Interviewer: The starting design is a 77-residue minibinder against a C_GCAxxG_C_C family protein from Thermodesulfobacteriota.

Target: MEEICMDLETAALKAGQYFGNGYHCAEAVVAATLEAAGQDKVQIQAAISCATAFGGGFGKSFEEACGALSGALIAIGYFHGRKTLDESWDLPARMGDDIRQAFLEQTGTTHCRTLRDRFGEEHQMAECRILVQETTRELIRILT

Starting design: NLLEKAKGMSKDERFKLLSDQYDHAVYLVNNNPELSEEEKEEIKEKLIGSSLEETIIFLQEFKKKYGIPADVFYPLQ

Backbone model:
Amino acid sequence: MEEICMDLETAALKAGQYFGNGYHCAEAVVAATLEAAGQDKVQIQAAISCATAFGGGFGKSFEEACGALSGALIAIGYFHGRKTLDESWDLPARMGDDIRQAFLEQTGTTHCRTLRDRFGEEHQMAECRILVQETTRELIRILT
Amino acid sequence: NLLEKAKGMSKDERFKLLSDQYDHAVYLVNNNPELSEEEKEEIKEKLIGSSLEETIIFLQEFKKKYGIPADVFYPLQ
Repeated sequence: MEEICMDLETAALKAGQYFGNGYHCAEAVVAATLEAAGQDKVQIQAAISCATAFGGGFGKSFEEACGALSGALIAIGYFHGRKTLDESWDLPARMGDDIRQAFLEQTGTTHCRTLRDRFGEEHQMAECRILVQETTRELIRILT
Repeated sequence: NLLEKAKGMSKDERFKLLSDQYDHAVYLVNNNPELSEEEKEEIKEKLIGSSLEETIIFLQEFKKKYGIPADVFYPLQ
């Protein structure tokens, strides 16, 4: 279990700040979560780079999985992904299903298209920021 | 003219355009040496709540105010 160096609320706010400062939703979740766990800047940047293609519901399509959820899965893999084939993948799989279920309880869907249709045009980016913050909060809860 | 084009776009096109315009606006704000950190944060808080049309207008006015060529698009550099 990774040691979290800041509280849940501060980490969630930092994720929203990352999103508002040029990072997209997947990158923002990864950045804030790894920062909360005290990871060094080189490791954080490497993980952020793995998240880039998941922006905007896969590659800016705005269709499939919400980038916030994708970022959460990348962070789970960072902390609990297998290092060898001898390791079980049950724990990271369970955490992935836990964040999926938490996301569904809050939003009713994992699809970016459904979420954007609900948000409408007037508050698109502000609603995405809220989603990034809430997903980061739930992710840290799951990781701890 | 982009404002007129945006009015004729589909919902999907407008959604994608807002995402790109927002990223561009944030980039220009963050990299403007004439703005204090407090001014940058205040502007970005307004931007995140802005509609597509408001964001387009912001970019046009921001570029004019700071002498940024209209055809410059960051972060494509």

How does it sit?

Designer: All structures and binding outcomes here are predictions, so experiments could disagree. The binder's second helix supplies most contacts. Its Phe15 rests against target Phe62, Arg116 and Gln124, while its Asp12, Arg14 and Asp20 form salt bridges with target Arg116, Glu121 and Lys60, respectively. From the third helix, Ile48 lies against target Phe19, Met125, Ala126 and Arg129.

Interviewer: Does the binder mutation D20Y impair binding?

Designer: Yes, predicted binding is impaired. Binder Asp20 pairs with target Lys60, whereas tyrosine finds no lasting partner. A neutral ring probably cannot replace that charge attraction.

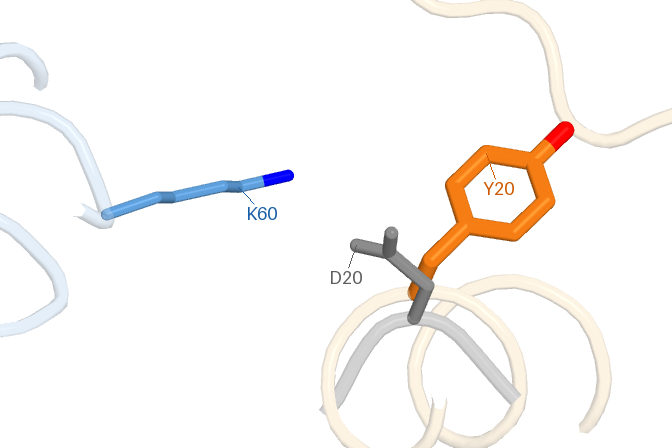
D20Y beside target Lys60, with the old side chain gray, the new one orange and target residues blue. Here and below, any dashes link polar atoms that lie close in one sampled model; the text follows the consensus of the predictions, so the two can differ.

Interviewer: Does R14F reduce binding?

Designer: Yes, it sharply reduces predicted binding. Binder Arg14 both lies against target Glu121 and pairs with its charge. Phenylalanine cannot form that salt bridge, a plausible cause, but the variant cannot be placed reliably, so its contacts are unknown.

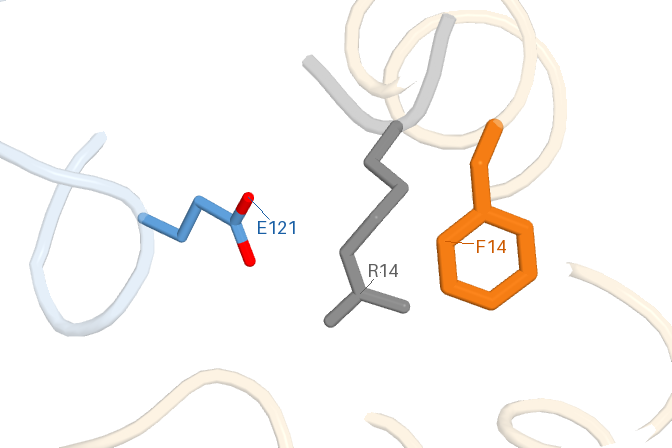
R14F laid onto the earlier design's pose, near target Glu121.

Interviewer: Would ordering S19W give me a better binder than I have now?

Designer: Yes, a far better one, by prediction. Binder Ser19 only grazes target Phe62 and Gln124. Tryptophan presses against both and reaches target Phe19, Met125 and Cys128, apparently filling a largely hydrophobic hollow. Elsewhere, binder Lys11 gains a salt bridge with target Asp117, and binder Phe15 loses a backbone hydrogen bond to target Gln124. This becomes the running best.

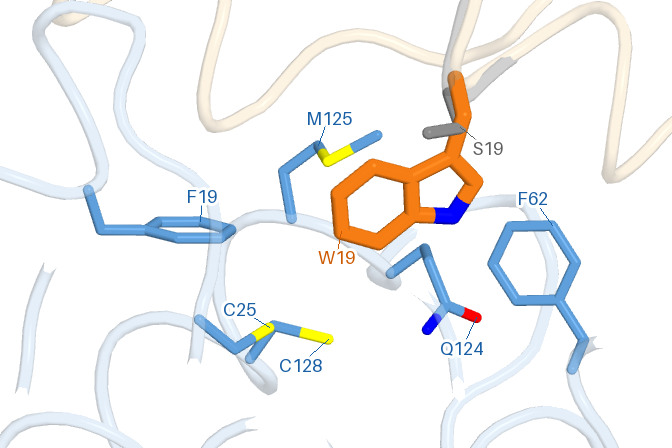
S19W among target Phe19, Phe62, Gln124, Met125 and Cys128.

Interviewer: Which direction does affinity move with H24E?

Designer: Upward, in the prediction, so the mutation is kept. Neither histidine nor glutamate at this second-helix position keeps in touch with the target, so the contacts do not explain the gain.

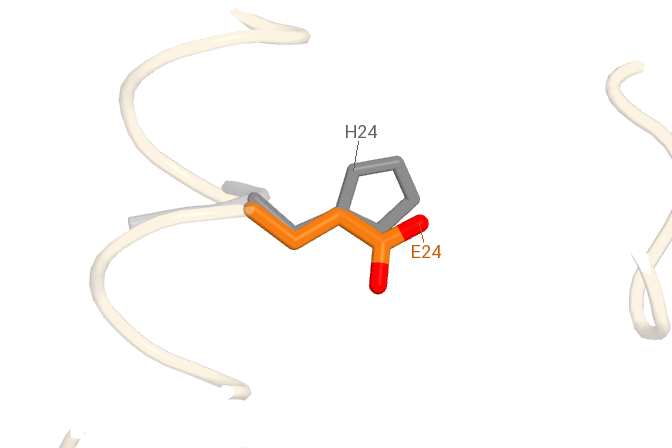
H24E, with no target residue close enough to draw.

Interviewer: Does the variant with Y22H and L52F bind less well than the running best?

Designer: No, it is predicted to bind better, and both mutations carry forward. Binder His22 leans on target Met125, as tyrosine did. In the fourth helix, Leu52 hardly reaches target Glu121, while Phe52 lies against it and forms a backbone-to-backbone hydrogen bond. Binder Glu53 also no longer sits near target Glu121 and Glu122, which may ease repulsion. Neither mutation can be credited alone.

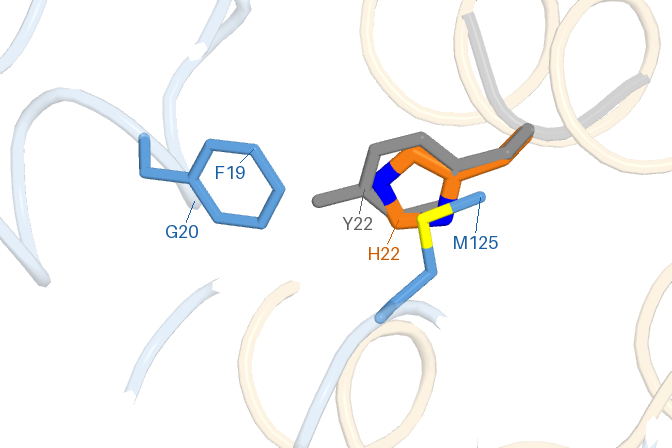
Y22H near target Phe19, Gly20 and Met125.

Interviewer: Does I48Y impair binding?

Designer: Yes, modelled binding is impaired. Binder Ile48 touches target Phe19, Gly20, Met125, Ala126 and Arg129. Tyrosine keeps the backbone hydrogen bond with target Ala126 and adds a bond to the backbone of target Phe19, but loses packing against Ala126 and Arg129. Isoleucine's branched shape seems to fit better.

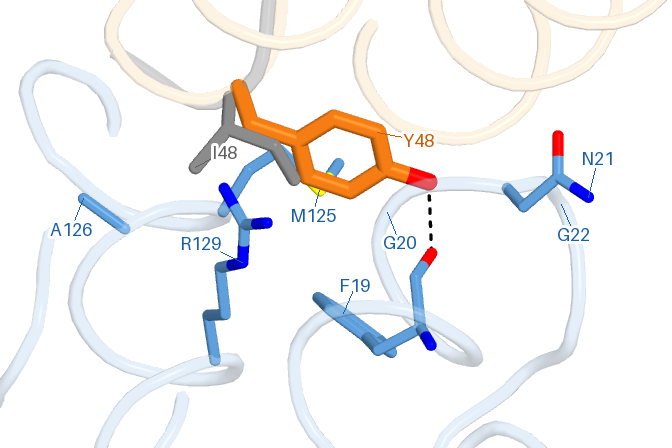
I48Y among target Phe19, Gly20, Met125, Ala126 and Arg129.

Interviewer: Do V26F and S51K together reduce binding?

Designer: Yes, they greatly reduce computed binding. Binder Val26 rests on target Asn21, whereas phenylalanine meets target Gly20 and Gly22. In a binder loop, Lys51 touches target Glu122 as serine did. Among other shifts, binder Asn30 switches its hydrogen bond to the backbone of target Asn21, and binder Phe52 loses its bond with target Glu121, although binder Asp23 gains a salt bridge with target Lys60. Added bulk may unsettle the interface, but the two effects cannot be separated.

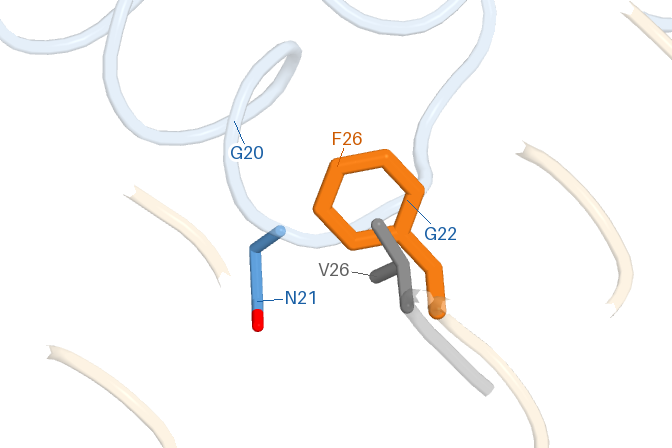
V26F beside target Gly20, Asn21 and Gly22.

Interviewer: Would ordering K11F with I48V give me a better binder?

Designer: No, a worse one is expected. Binder Lys11 by now only brushes target Arg116 and Asp117, and phenylalanine settles against that arginine. Binder Val48 keeps its backbone bond but gives up packing against target Phe19, Gly20 and Ala126. Binder Arg14 and Phe15 also lose packing around target Glu121. Valine may be too short, though either mutation could be responsible.

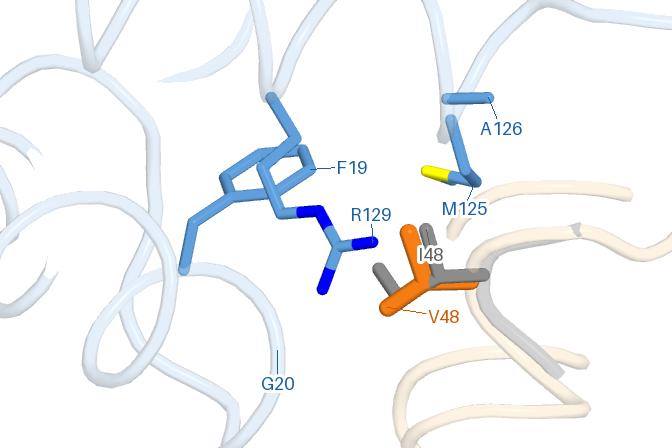
I48V among target Phe19, Gly20, Met125, Ala126 and Arg129.

Interviewer: Which way does affinity move with N30S?

Designer: Downward, as modelled. Binder Asn30 hydrogen-bonds to target Asn21, while serine holds no stable contact, probably for lack of reach. Binder Lys44 gains packing against that same target asparagine, apparently too little to compensate.

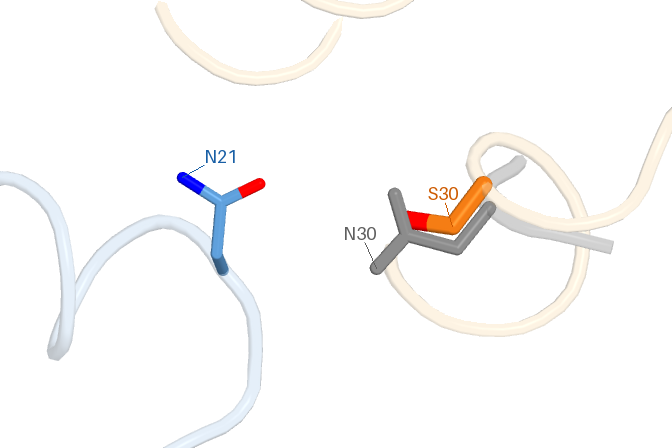
N30S near target Asn21.

Interviewer: Does the R14H variant bind less well than the running best?

Designer: Yes, less well, by prediction. Histidine still lies against target Glu121, but a hydrogen bond replaces arginine's salt bridge. Being mostly neutral, it likely attracts the carboxylate less strongly.

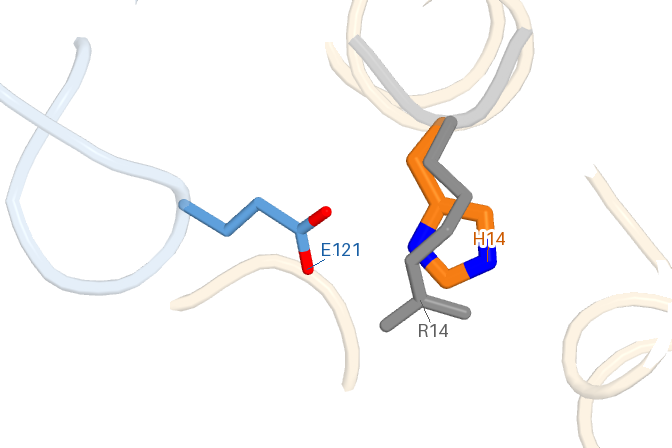
R14H beside target Glu121.

Interviewer: Does S51N impair binding?

Designer: No, predicted binding stays about the same. Binder Ser51 touches target Glu122, and asparagine keeps that contact while adding a hydrogen bond. The bond may merely replace one with water. The running best keeps serine.

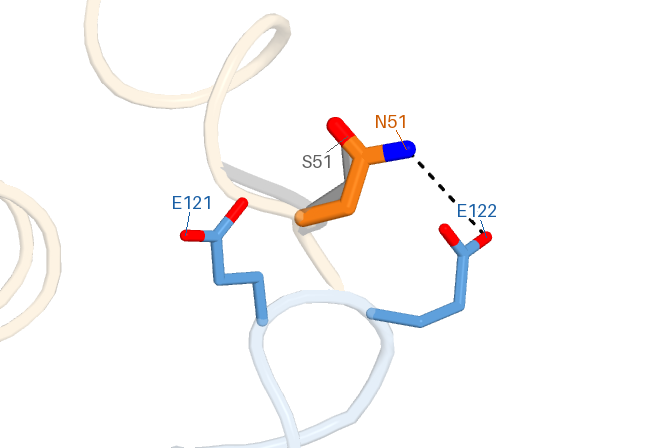
S51N near target Glu121 and Glu122.

Interviewer: Does R14K reduce binding?

Designer: Yes, it reduces computed binding. Lysine preserves the salt bridge with target Glu121 but not arginine's packing against it. Binder Trp19 also loses contact with target Gln124, and binder Asp12 comes near the like charge of target Glu63. Positive charge alone seems insufficient without arginine's broad, flat end.

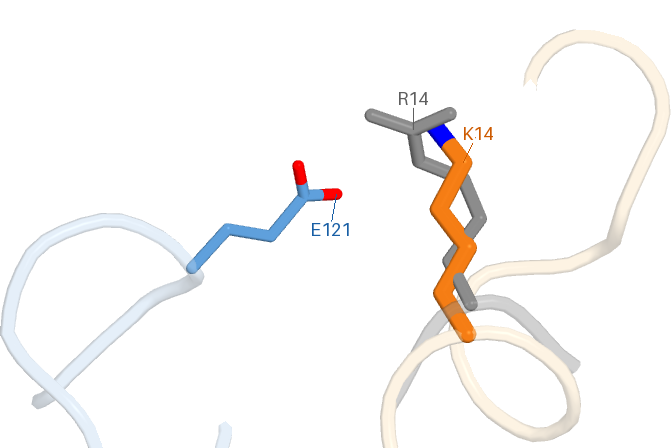
R14K beside target Glu121.

Interviewer: Would ordering W19H get me a better binder?

Designer: No, the prediction is a worse binder. Histidine retains tryptophan's contacts with target Phe62 and Met125 but loses target Phe19, Gln124 and Cys128. The smaller, more polar ring probably leaves the hollow partly empty.

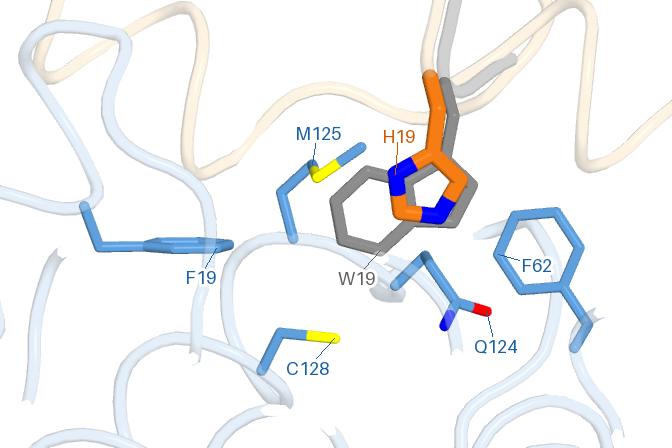
W19H among target Phe19, Phe62, Gln124, Met125 and Cys128.

Interviewer: Where does affinity go with F15H and F52L together?

Designer: Downward, as computed. In the running best, Phe15 covers target Arg116, Gly120, Glu121 and Gln124, and histidine trades Gly120 and Glu121 for target Phe62. Returning binder position 52 to leucine removes its packing and backbone bond with target Glu121. Binder Arg14 and Trp19 lose some packing too. Both mutations loosen the hold on that glutamate, so either may contribute.

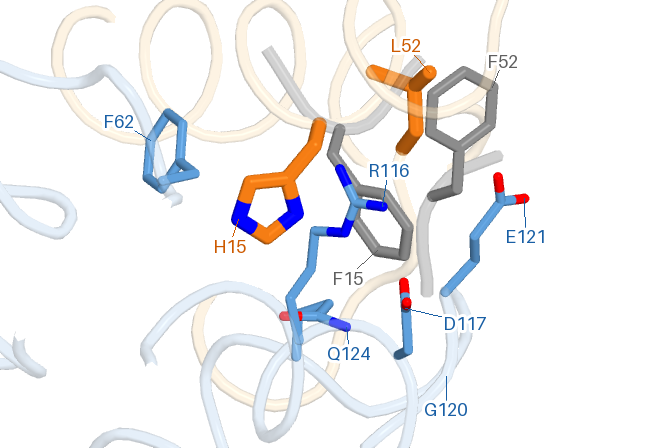
F15H and F52L with target Phe62, Arg116, Gly120, Glu121 and Gln124.

Interviewer: Does the R14Q variant bind less well than the running best?

Designer: Yes, it is expected to bind less well. Uncharged glutamine only skims target Glu121, and losing both arginine's salt bridge and its packing is the likely cost.

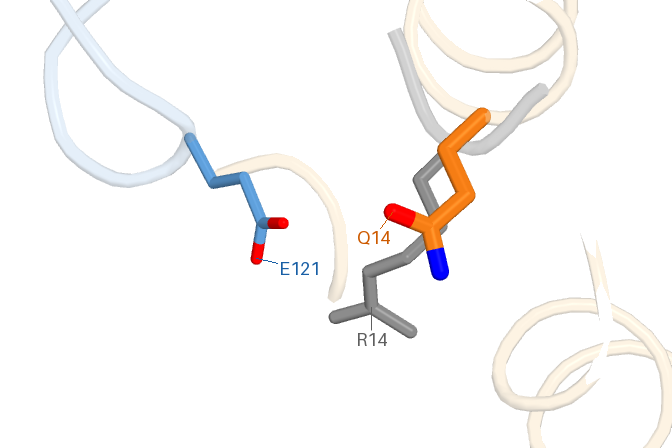
R14Q beside target Glu121.

Interviewer: Do F15A and K44Q impair binding?

Designer: Yes, predicted binding is badly impaired. Binder Ala15 scarcely reaches target Arg116, vacating the surface phenylalanine covered. In the third helix, Gln44 hydrogen-bonds to target Asn21 as lysine did, and adds packing against it and target Gly20. Binder Arg14 and Trp19 again lose packing, and binder Asp12 nears target Glu63. The missing ring is a plausible cause, but this pair does not isolate it.

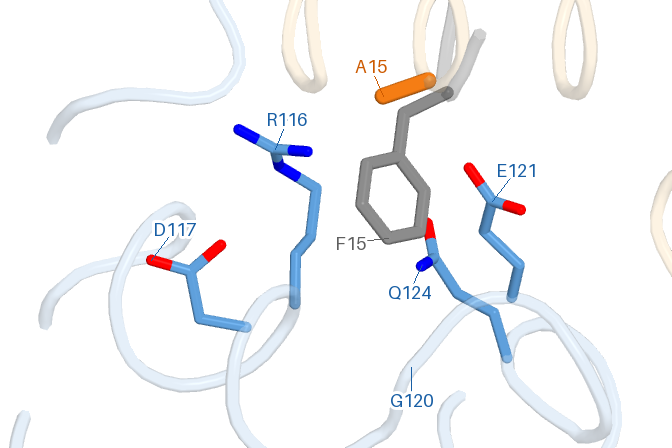
F15A near target Arg116, Gly120, Glu121 and Gln124.

Interviewer: Do F15K and L18P reduce binding?

Designer: Yes, modelled binding falls steeply. Binder Phe15 covers the patch around target Gly120, and binder Leu18 rests on target Gln124 and Met125. The variant has no trustworthy placement, so its contacts cannot be read. Lysine replaces a ring with a flexible charged chain, and proline tends to break helices, so either could do harm.

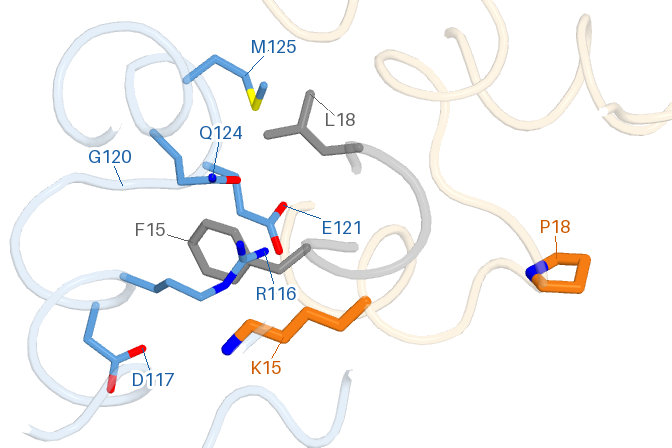
F15K and L18P with target Arg116, Gly120, Glu121, Gln124 and Met125.

Interviewer: Which design is best overall?

Designer: The one carrying S19W, Y22H, H24E and L52F. It is predicted to bind far better than the start, with a confidently modelled interface.

Final design: NLLEKAKGMSKDERFKLLWDQHDEAVYLVNNNPELSEEEKEEIKEKLIGSSFEETIIFLQEFKKKYGIPADVFYPLQ

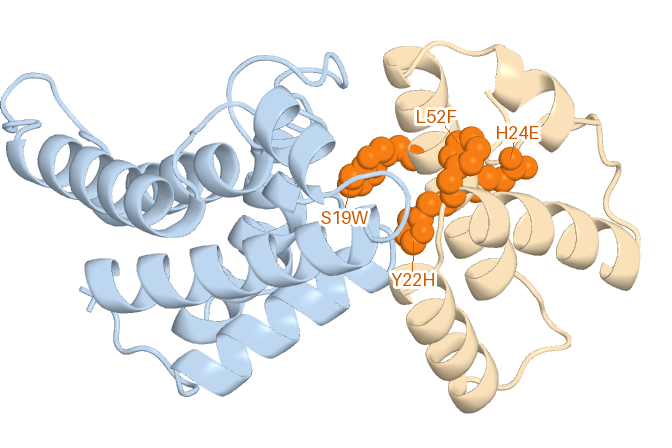
The final complex, with the target pale blue, the binder pale orange and side chains that differ from the start as orange spheres.

Interviewer: What does this target want from a binder?

Designer: The predictions favor a large aromatic at binder position 19, where tryptophan spans target Phe19, Phe62, Gln124, Met125 and Cys128. Around it they favor nonpolar packing from binder Ile48 and, judging only from paired mutations, Phe15, Leu18, Val26 and Phe52. The preferred polar anchors are binder Arg14 against target Glu121, binder Asp20 against target Lys60, and binder Asn30 against target Asn21. Binder Glu24 helps for reasons the contacts leave open, and the share due to binder His22 is unresolved.

They disfavor shrinking binder Trp19 or Asn30, putting tyrosine at position 20 or 48, and replacing Arg14, even with lysine. Every variant that replaces binder Phe15 also fares worse, though always alongside another mutation. An added hydrogen bond is no guarantee of better predicted binding, especially when it costs existing packing.